# Side-chain requirements of a minibinder for a winged helix-turn-helix regulator

The target is a bacterial transcriptional regulator of the winged helix-turn-helix family, and the sequence used here may represent a single domain of it. The binding site is largely helical and draws on residues from both the N-terminal and C-terminal parts of the chain.

Target sequence: MSASERAFNALGDPTRRAIFEKLRDRPLAVVNIADGLPVSRPAVSQHLKVLKEAKLISIKTHGTRNVYEVNREGILAMREYLDKFWDEALVNFKKLVENTEKENSKPQ

The starting design is a helical minibinder of 85 residues: SNALETLTFIINIAYEDPEERKAIFRGLSAFGVSNGMYDVARQILSLALEYLRRRRGNTEVVGEEEIRSIDAVLKVLEELLAEVN

The predicted pose of the binder on its target:
């Protein structure tokens, strides 16, 4: 599984999307991430582990607490994934047009 | 569907330039309409609208430049949804 696919799959959970959205605005500690979310702090910590393993966030130690922040490399990986998706869609659209003009030509 | 929610979320956070986001949503809408996939096009556009309206309302973290960018994309999404319905 590529890094781009790992990042996409890590954001397949609505709670992890909510966590990532909070971190998009500023770095936060677990207690501040959990504030306003309908999940426990241990559950938030588990979600953060998944996001970190996917390279979407980084940890920075600030005193005795970990502060989490978005990893710019993770954003670039997500963009790379989408850029590949658009290229494939354009190729598929082009093939559809060419096949229609040939009136069901034999498969190539 | 969760795949469309994830895709739409990533489009909105990975493409900071509102011109790129507008072009992507126009392309997805046109592709959906041309292929008779109206429900998929409608769902992507609706999810993007919901996300951007919620983000726009978070005035403690969203500044004026981002609000203008969001409003430009929202206008396009509203136009595209009217065409798909």
């Amino acid at each position: 599984m590529s890094a781009s696919e790992r990042a996409f799959n890590a954001l397949g959970d609505p709670t992890r999307r909510a966590i990532f959205e909070k971190l998009r605005d500023r770095p936060l500690a677990v207690v501040n991430i959990a504030d306003g979310l309908p999940v426990s702090r241990p559950a938030v910590s588990q979600h953060l582990k998944v996001l970190k393993e996917a390279k979407l966030i980084s940890i920075k130690t600030h005193g005795t607490r970990n502060v989490y922040e978005v990893n710019r490399e993770g954003i670039l990986a997500m963009r790379e994934y989408l850029d590949k998706f658009w290229d494939e869609a354009l190729v598929n659209f082009k093939k559809l047009v060419e096949n229609t003009e040939k009136e069901n030509s034999k498969p190539q | 569907s969760n795949a469309l929610e994830t895709l739409t979320f990533i489009i909105n956070i990975a493409y900071e330039d509102p011109e790129e986001r507008k072009a992507i949503f126009r392309g997805l809408s046109a592709f959906g309409v041309s292929n008779g996939m109206y429900d998929v096009a409608r769902q992507i556009l609706s999810l993007a609208l919901e996300y951007l309206r919620r983000r726009r309302g978070n005035t403690e973290v969203v500044g004026e430049e981002e609000i203008r960018s969001i409003d430009a994309v929202l206008k396009v999404l509203e136009e595209l949804l009217a065409e798909v319905n």

All structures and binding outcomes described here come from computational prediction, and none has been measured. Each step applies a pair of mutations to the running best, which is initially the starting design.

## Helix 1 and its neighbours

In step 1, the prediction for Ile11→Met with Leu28→Lys places the binder far below the running best. Binder Ile11, on helix 1, and Leu28, on helix 2, both originally rest against target Trp86. The mutant cannot be placed reliably on the target, so its contacts are unknown. A charged lysine may suit this nonpolar contact poorly, but its effect cannot be separated from that of the methionine.

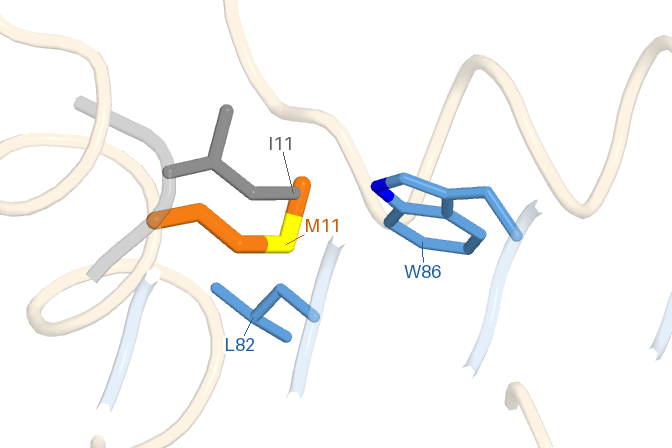
Binder Ile11→Met beside target Leu82 and Trp86, with the old side chain in gray, the new one in orange and target residues in blue. Here and below, any dashes link polar atoms that lie close in one sampled model; the text counts only contacts that most of the models share.

Step 2 introduces Phe9→Glu and Val61→Thr, and their effect is to lower predicted affinity sharply. Binder Phe9, on helix 1, lies against target Leu11, Arg17 and Phe20, while the loop residue Val61 touches target Asp25. Again, no dependable model of the complex emerges. Glutamate could in principle pair with the arginine, but it probably cannot replace the broad nonpolar face of the ring.

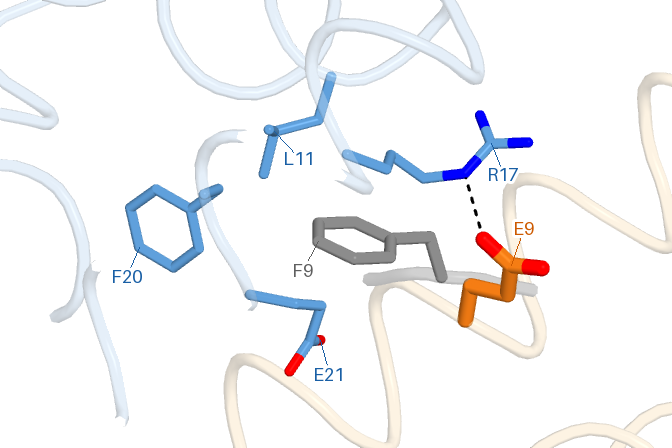
Binder Phe9→Glu with target Leu11, Arg17, Phe20 and Glu21.

In step 3, Ala14→Val with Ala72→Glu makes predicted binding stronger, and both mutations are carried forward. At the end of helix 1, binder Ala14 touches only target Arg79, whereas valine also reaches target Ile75 and Met78. Binder position 72, on helix 4, has no lasting contact with the target in either form. Better filling of a hydrophobic recess by valine is therefore the likelier explanation, although it is not tested alone.

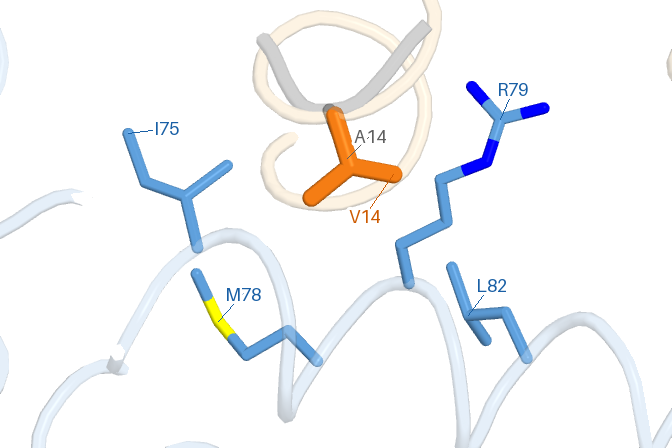
Binder Ala14→Val among target Ile75, Met78, Arg79 and Leu82.

With Ile10→Phe and Val14→Ser in step 4, the binder is expected to bind the target much less readily. Binder Ile10, in the middle of helix 1, fits against target Phe8, Leu11 and Met78; phenylalanine keeps Met78 and meets Leu82 but leaves Phe8 and Leu11. The serine only grazes target Ile75 and Arg79. Binder Ile11 and Tyr15 also lose their contacts with target Trp86, and binder Ile13 parts from target Arg24. Adding bulk at one turn while removing nonpolar surface at the next may unseat the helix.

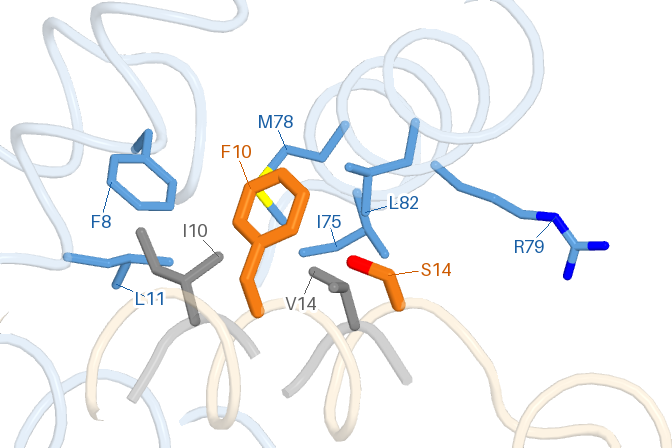
Binder Ile10→Phe and Val14→Ser with target Phe8, Leu11, Ile75, Met78, Arg79 and Leu82.

In step 5, Ile13→Leu with Leu28→Met yields a binder predicted to grip the target less firmly than the running best. Leucine at binder position 13 retains target Phe20 and Arg24 and adds Ile75, and the methionine stays against target Trp86. A salt bridge that the running best makes between binder Arg54 and target Glu21 disappears. The contacts at the mutated positions do not themselves explain the decline.

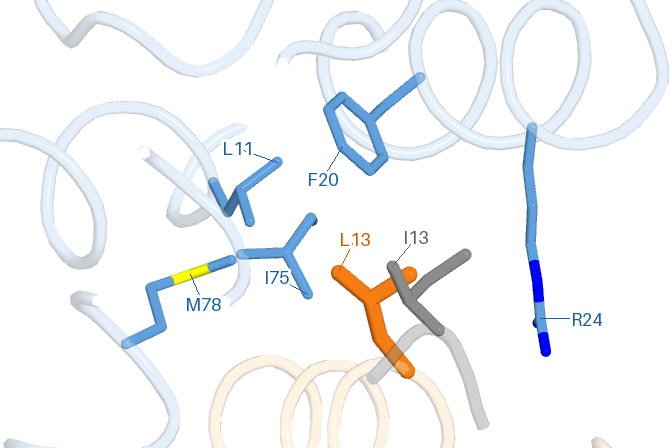
Binder Ile13→Leu with target Leu11, Phe20, Arg24, Ile75 and Met78.

## The surface around target Arg17 and Phe20

Carrying Asn2→Leu and Phe9→Met, the binder of step 6 is impaired in modelled binding. At the start of helix 1, binder Asn2 hydrogen bonds to target Arg17 and the backbone of Gly12. A leucine side chain cannot make these bonds and instead touches target Pro14. Methionine keeps the ring's contacts with target Arg17, Phe20 and Glu21 but misses Leu11. Binder Thr6 also loses target Gly12, and the binder's Arg54 bridge breaks, so both polar anchoring and packing may suffer.

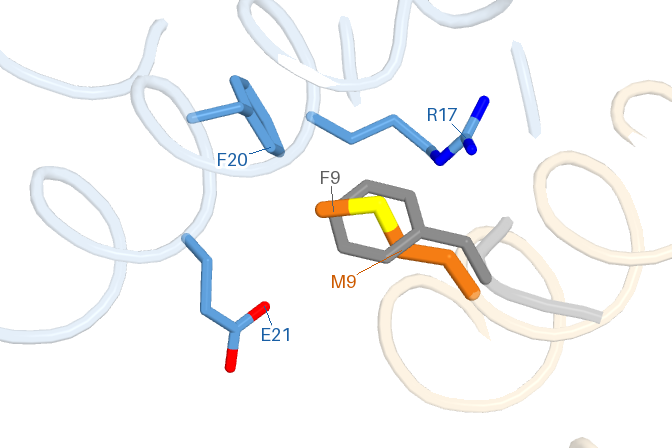
Binder Phe9→Met with target Arg17, Phe20 and Glu21, the old binder superimposed on the new pose.

In step 7, modelling of Phe9→Val with Arg54→Asp places the design far below the running best. The short valine reaches only target Arg17, giving up Leu11, Phe20 and Glu21. On binder helix 3, aspartate removes the salt bridge to target Glu21 and forms no steady contact of its own. Lost nonpolar coverage and a reversed charge near an acidic patch are both plausible causes.

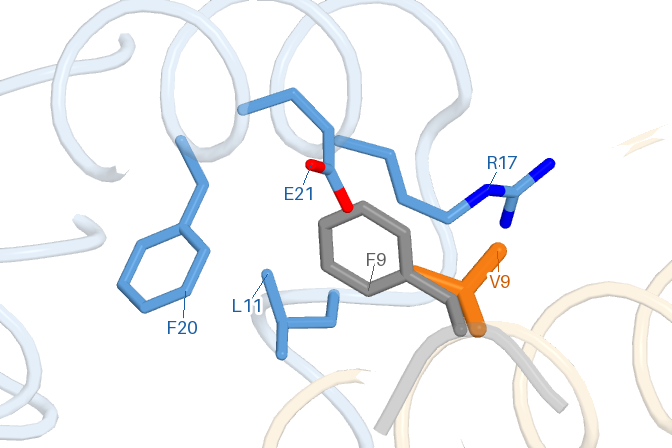
Binder Phe9→Val with target Leu11, Arg17, Phe20 and Glu21.

## Target Phe93 and the flanking helices

Step 8 introduces Gly32→Leu and Leu47→His, which together raise predicted affinity and are both carried forward. Binder Gly32, on helix 2, has no stable contact with the target, whereas leucine reaches target Phe93. Binder position 47, on helix 3, makes no sustained contact before or after. Elsewhere, binder Glu5 now lies against target Arg17, and binder Val14 against target Leu82. Leucine may help by covering the aromatic ring and by favoring a helix more than glycine does, though a contribution from histidine cannot be excluded.

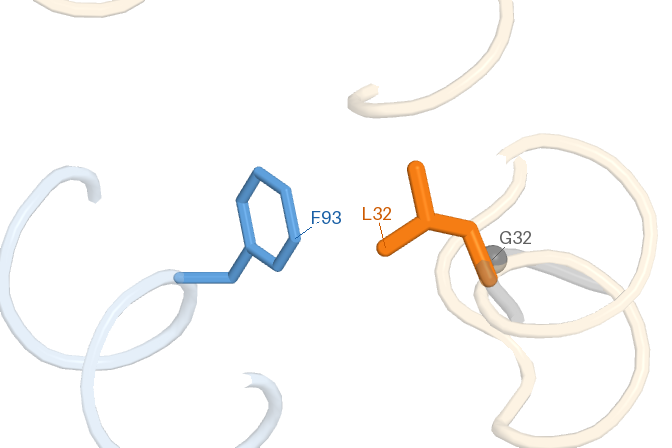
Binder Gly32→Leu beside target Phe93, the old binder superimposed on the new pose.

In step 9, Phe9→His with Leu32→Phe makes computed binding weaker. Histidine stays against target Arg17 and gains a hydrogen bond to Glu21, but loses Leu11 and Phe20. Binder Phe32 keeps target Phe93 and adds Lys94. Meanwhile, binder Ile13 leaves target Arg24, and binder Arg54 loses its bridge. The new polar bond seems insufficient to repay these losses, although the larger ring at position 32 may carry its own cost.

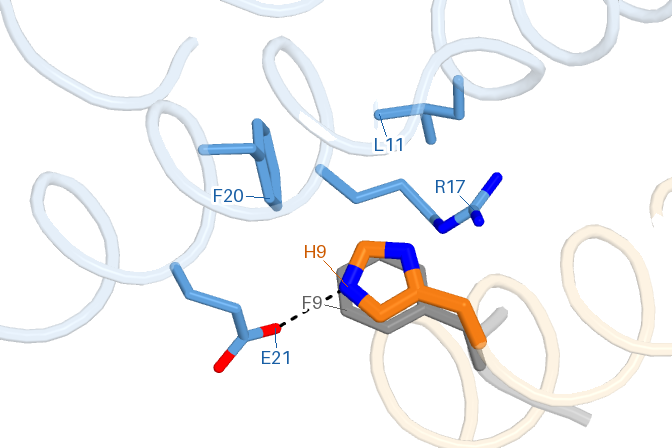
Binder Phe9→His with target Leu11, Arg17, Phe20 and Glu21.

With Arg42→Lys and Arg68→Lys in step 10, the binder is predicted to bind about as before, and the running best is retained. These positions, on binder helices 3 and 4, make no persistent contact with the target as either residue. Both mutations preserve positive charge, which is consistent with the neutral result.

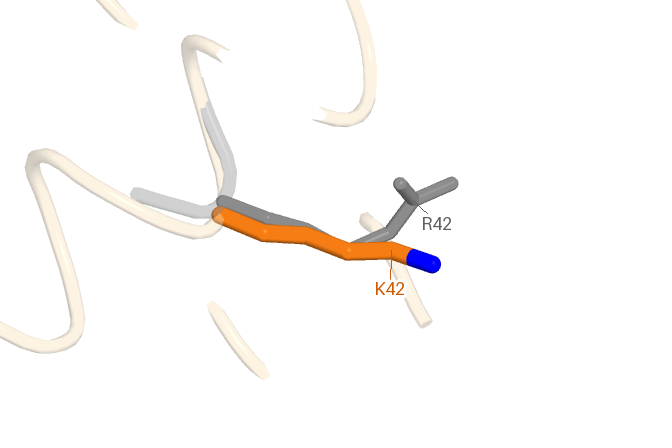
Binder Arg42→Lys, with no target residue near enough to be drawn.

## The hydrophobic centre and its polar rim

In step 11, Ile11→Tyr with Tyr51→Asn yields a binder expected to hold the target less firmly. Binder Ile11 lies against target Leu82 and Trp86, and tyrosine keeps only Leu82. On helix 3, binder Tyr51 hydrogen bonds to target Glu21 and Arg24, but the shorter asparagine engages neither. Binder Arg55 also loses its salt bridge to target Glu21. The decline could arise at the centre, at the rim or at both.

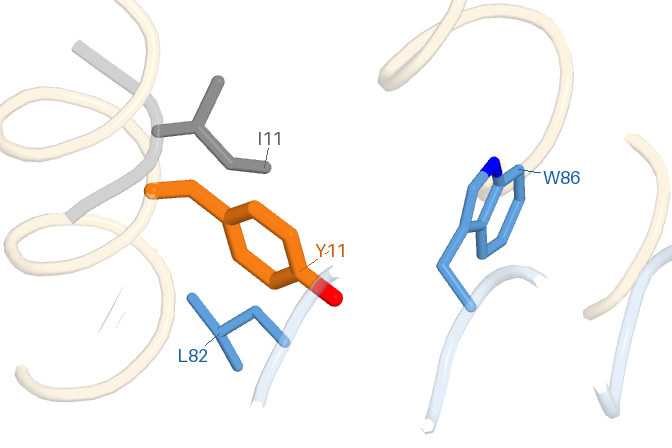
Binder Ile11→Tyr with target Leu82 and Trp86.

Carrying Ile10→Gln and Tyr51→Pro, the binder of step 12 is severely impaired in predicted binding. Binder Ile10 sits among target Phe8, Leu11, Met78 and Leu82. Glutamine keeps Phe8 and Met78 and hydrogen bonds to the Phe8 backbone, but loses both leucines. Proline abolishes the contacts of binder Tyr51 and may distort helix 3. New contacts with target Lys94 and Val97 appear as binder Thr6 loses packing against target Phe8 and Leu11, suggesting a shift in how the binder sits.

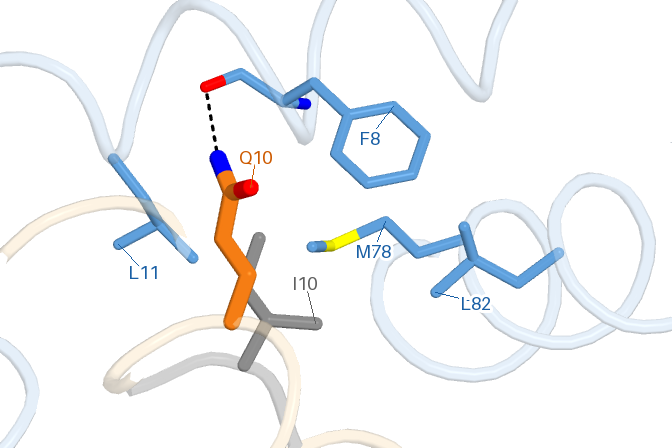
Binder Ile10→Gln among target Phe8, Leu11, Met78 and Leu82.

In step 13, the prediction for Leu4→Met with Phe9→Tyr places the design about level with the running best, and neither mutation is kept. Tyrosine preserves the contacts with target Leu11, Arg17 and Phe20 and adds a hydrogen bond to Glu21. Methionine, on helix 1, gives up the leucine's contact with target Phe93, and the binder's Arg54 bridge is lost. Gains and losses may cancel, but tyrosine is the only replacement at position 9 seen to keep both target Leu11 and Phe20, which suggests that a six-membered aromatic ring suits this surface.

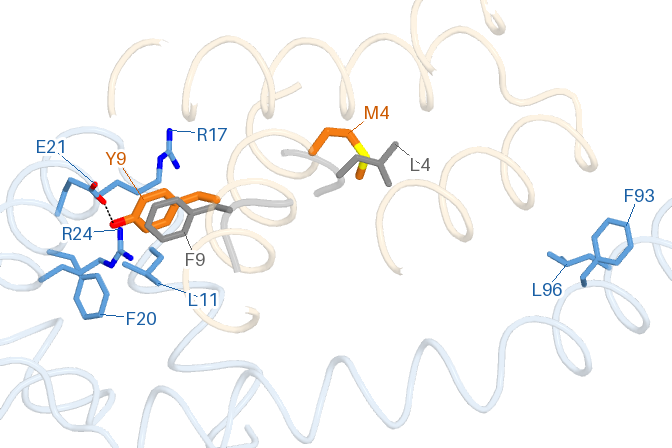
Binder Phe9→Tyr and Leu4→Met with target Leu11, Arg17, Phe20, Glu21, Arg24, Phe93 and Leu96.

## The C-terminal helical face of the target

Step 14 introduces Val14→Tyr and Tyr15→Trp, and the pair lowers computed affinity greatly. Binder Val14 contacts target Met78, Arg79 and Leu82, whereas tyrosine keeps Met78 and trades the others for Phe20 and Ile75. In the adjoining binder loop, Trp15 touches target Arg79 and Leu82 but lacks the hydrogen bond from Tyr15 to target Trp86. Taken with the alanine and serine variants, this suggests that position 14 suits a nonpolar side chain of modest size, although the lost bond may also matter.

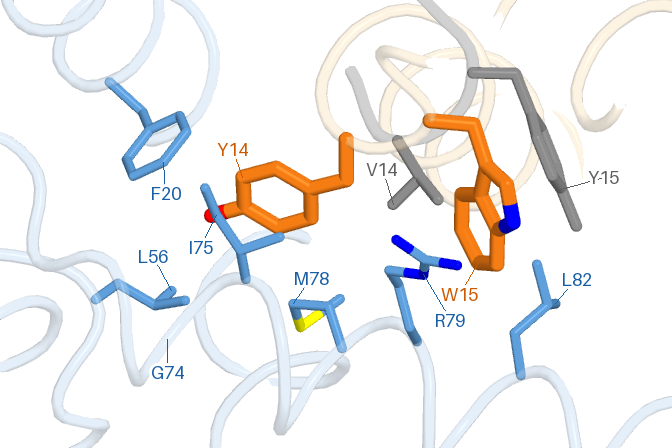
Binder Val14→Tyr and Tyr15→Trp with target residues including Phe20, Ile75, Met78, Arg79 and Leu82.

In step 15, Leu32→Ile with Met37→Phe makes predicted binding weaker. Both binder positions touch target Phe93 before and after, and the loop residue Phe37 extends to target Lys94 and Val97. The contacts therefore do not account for the result. Isoleucine's branching near the backbone may suit helix 2 less well, or the new ring may crowd the loop.

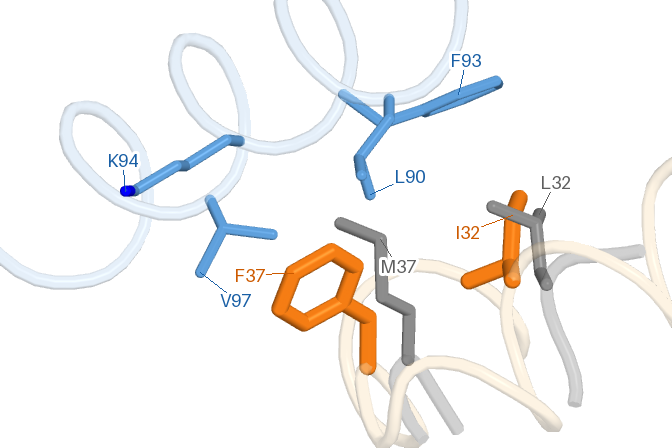
Binder Met37→Phe and Leu32→Ile with target Leu90, Phe93, Lys94 and Val97.

With Ile11→Gln and Ile44→Glu in step 16, the modelled binder engages the target far less readily. Glutamine exchanges packing against target Leu82 and Trp86 for a hydrogen bond to Trp86. On helix 3, glutamate loses the contact of binder Ile44 with target Phe93. Among other losses, binder Val14 separates from target Leu82. Both mutations put polar groups at hydrophobic contacts, where the cost of shedding water probably goes unrepaid.

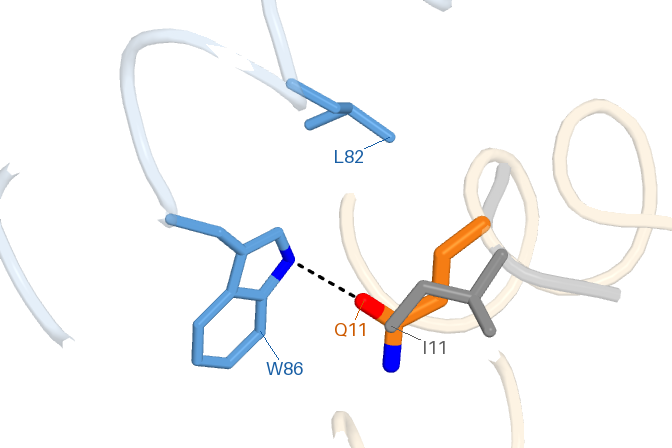
Binder Ile11→Gln with target Leu82 and Trp86.

In step 17, Glu5→Met with Ile11→Val yields a binder with a looser predicted grip than the running best. Binder Glu5, on helix 1, forms a salt bridge with target Arg17, which the uncharged methionine only brushes. Valine, one carbon smaller than isoleucine, loses target Leu82 and scarcely reaches Trp86. Binder Thr6 and Val14 also lose target Phe8 and Leu82, respectively. Either the missing charge or the reduced packing could be responsible.

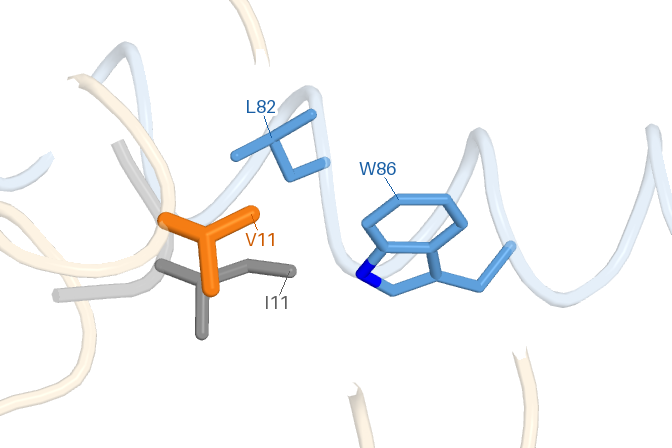
Binder Ile11→Val with target Leu82 and Trp86.

## The interface as a whole

The best design overall is that of step 8, which carries Ala14→Val, Gly32→Leu, Leu47→His and Ala72→Glu. It is predicted to bind far better than the starting design, and its interface is modelled with confidence.

Final sequence: SNALETLTFIINIVYEDPEERKAIFRGLSAFLVSNGMYDVARQILSHALEYLRRRRGNTEVVGEEEIRSIDEVLKVLEELLAEVN

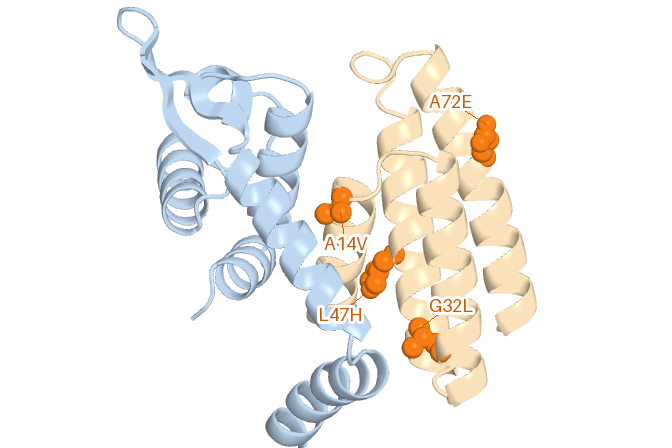
The whole final complex, with the target in pale blue, the binder in pale orange and side chains that differ from the start as orange spheres.

Because the mutations come in pairs, preferences at single positions remain inferences. The predictions favor a closely fitted hydrophobic face on binder helix 1. Position 9 suits phenylalanine or tyrosine, spanning target Leu11, Arg17 and Phe20. Isoleucines at binder positions 10 and 11 cover target Phe8, Leu11, Met78, Leu82 and Trp86, and valine suits position 14. Alongside this face, the favored design surrounds target Phe93 with nonpolar side chains, including binder Leu28, Leu32, Met37 and Ile44.

At the rim, the predictions favor keeping complementary polar groups: binder Asn2, Glu5 and Thr6 for target Arg17, binder Tyr15 for target Trp86, and binder Tyr51, Arg54 and Arg55 around target Glu21. They disfavor designs that put small polar, amide or charged side chains at the hydrophobic contacts, shorten positions 9 or 11, or place aromatic rings at positions 10, 11 or 14. An added contact or hydrogen bond does not by itself signal better predicted binding, particularly when existing nonpolar packing is given up to make it.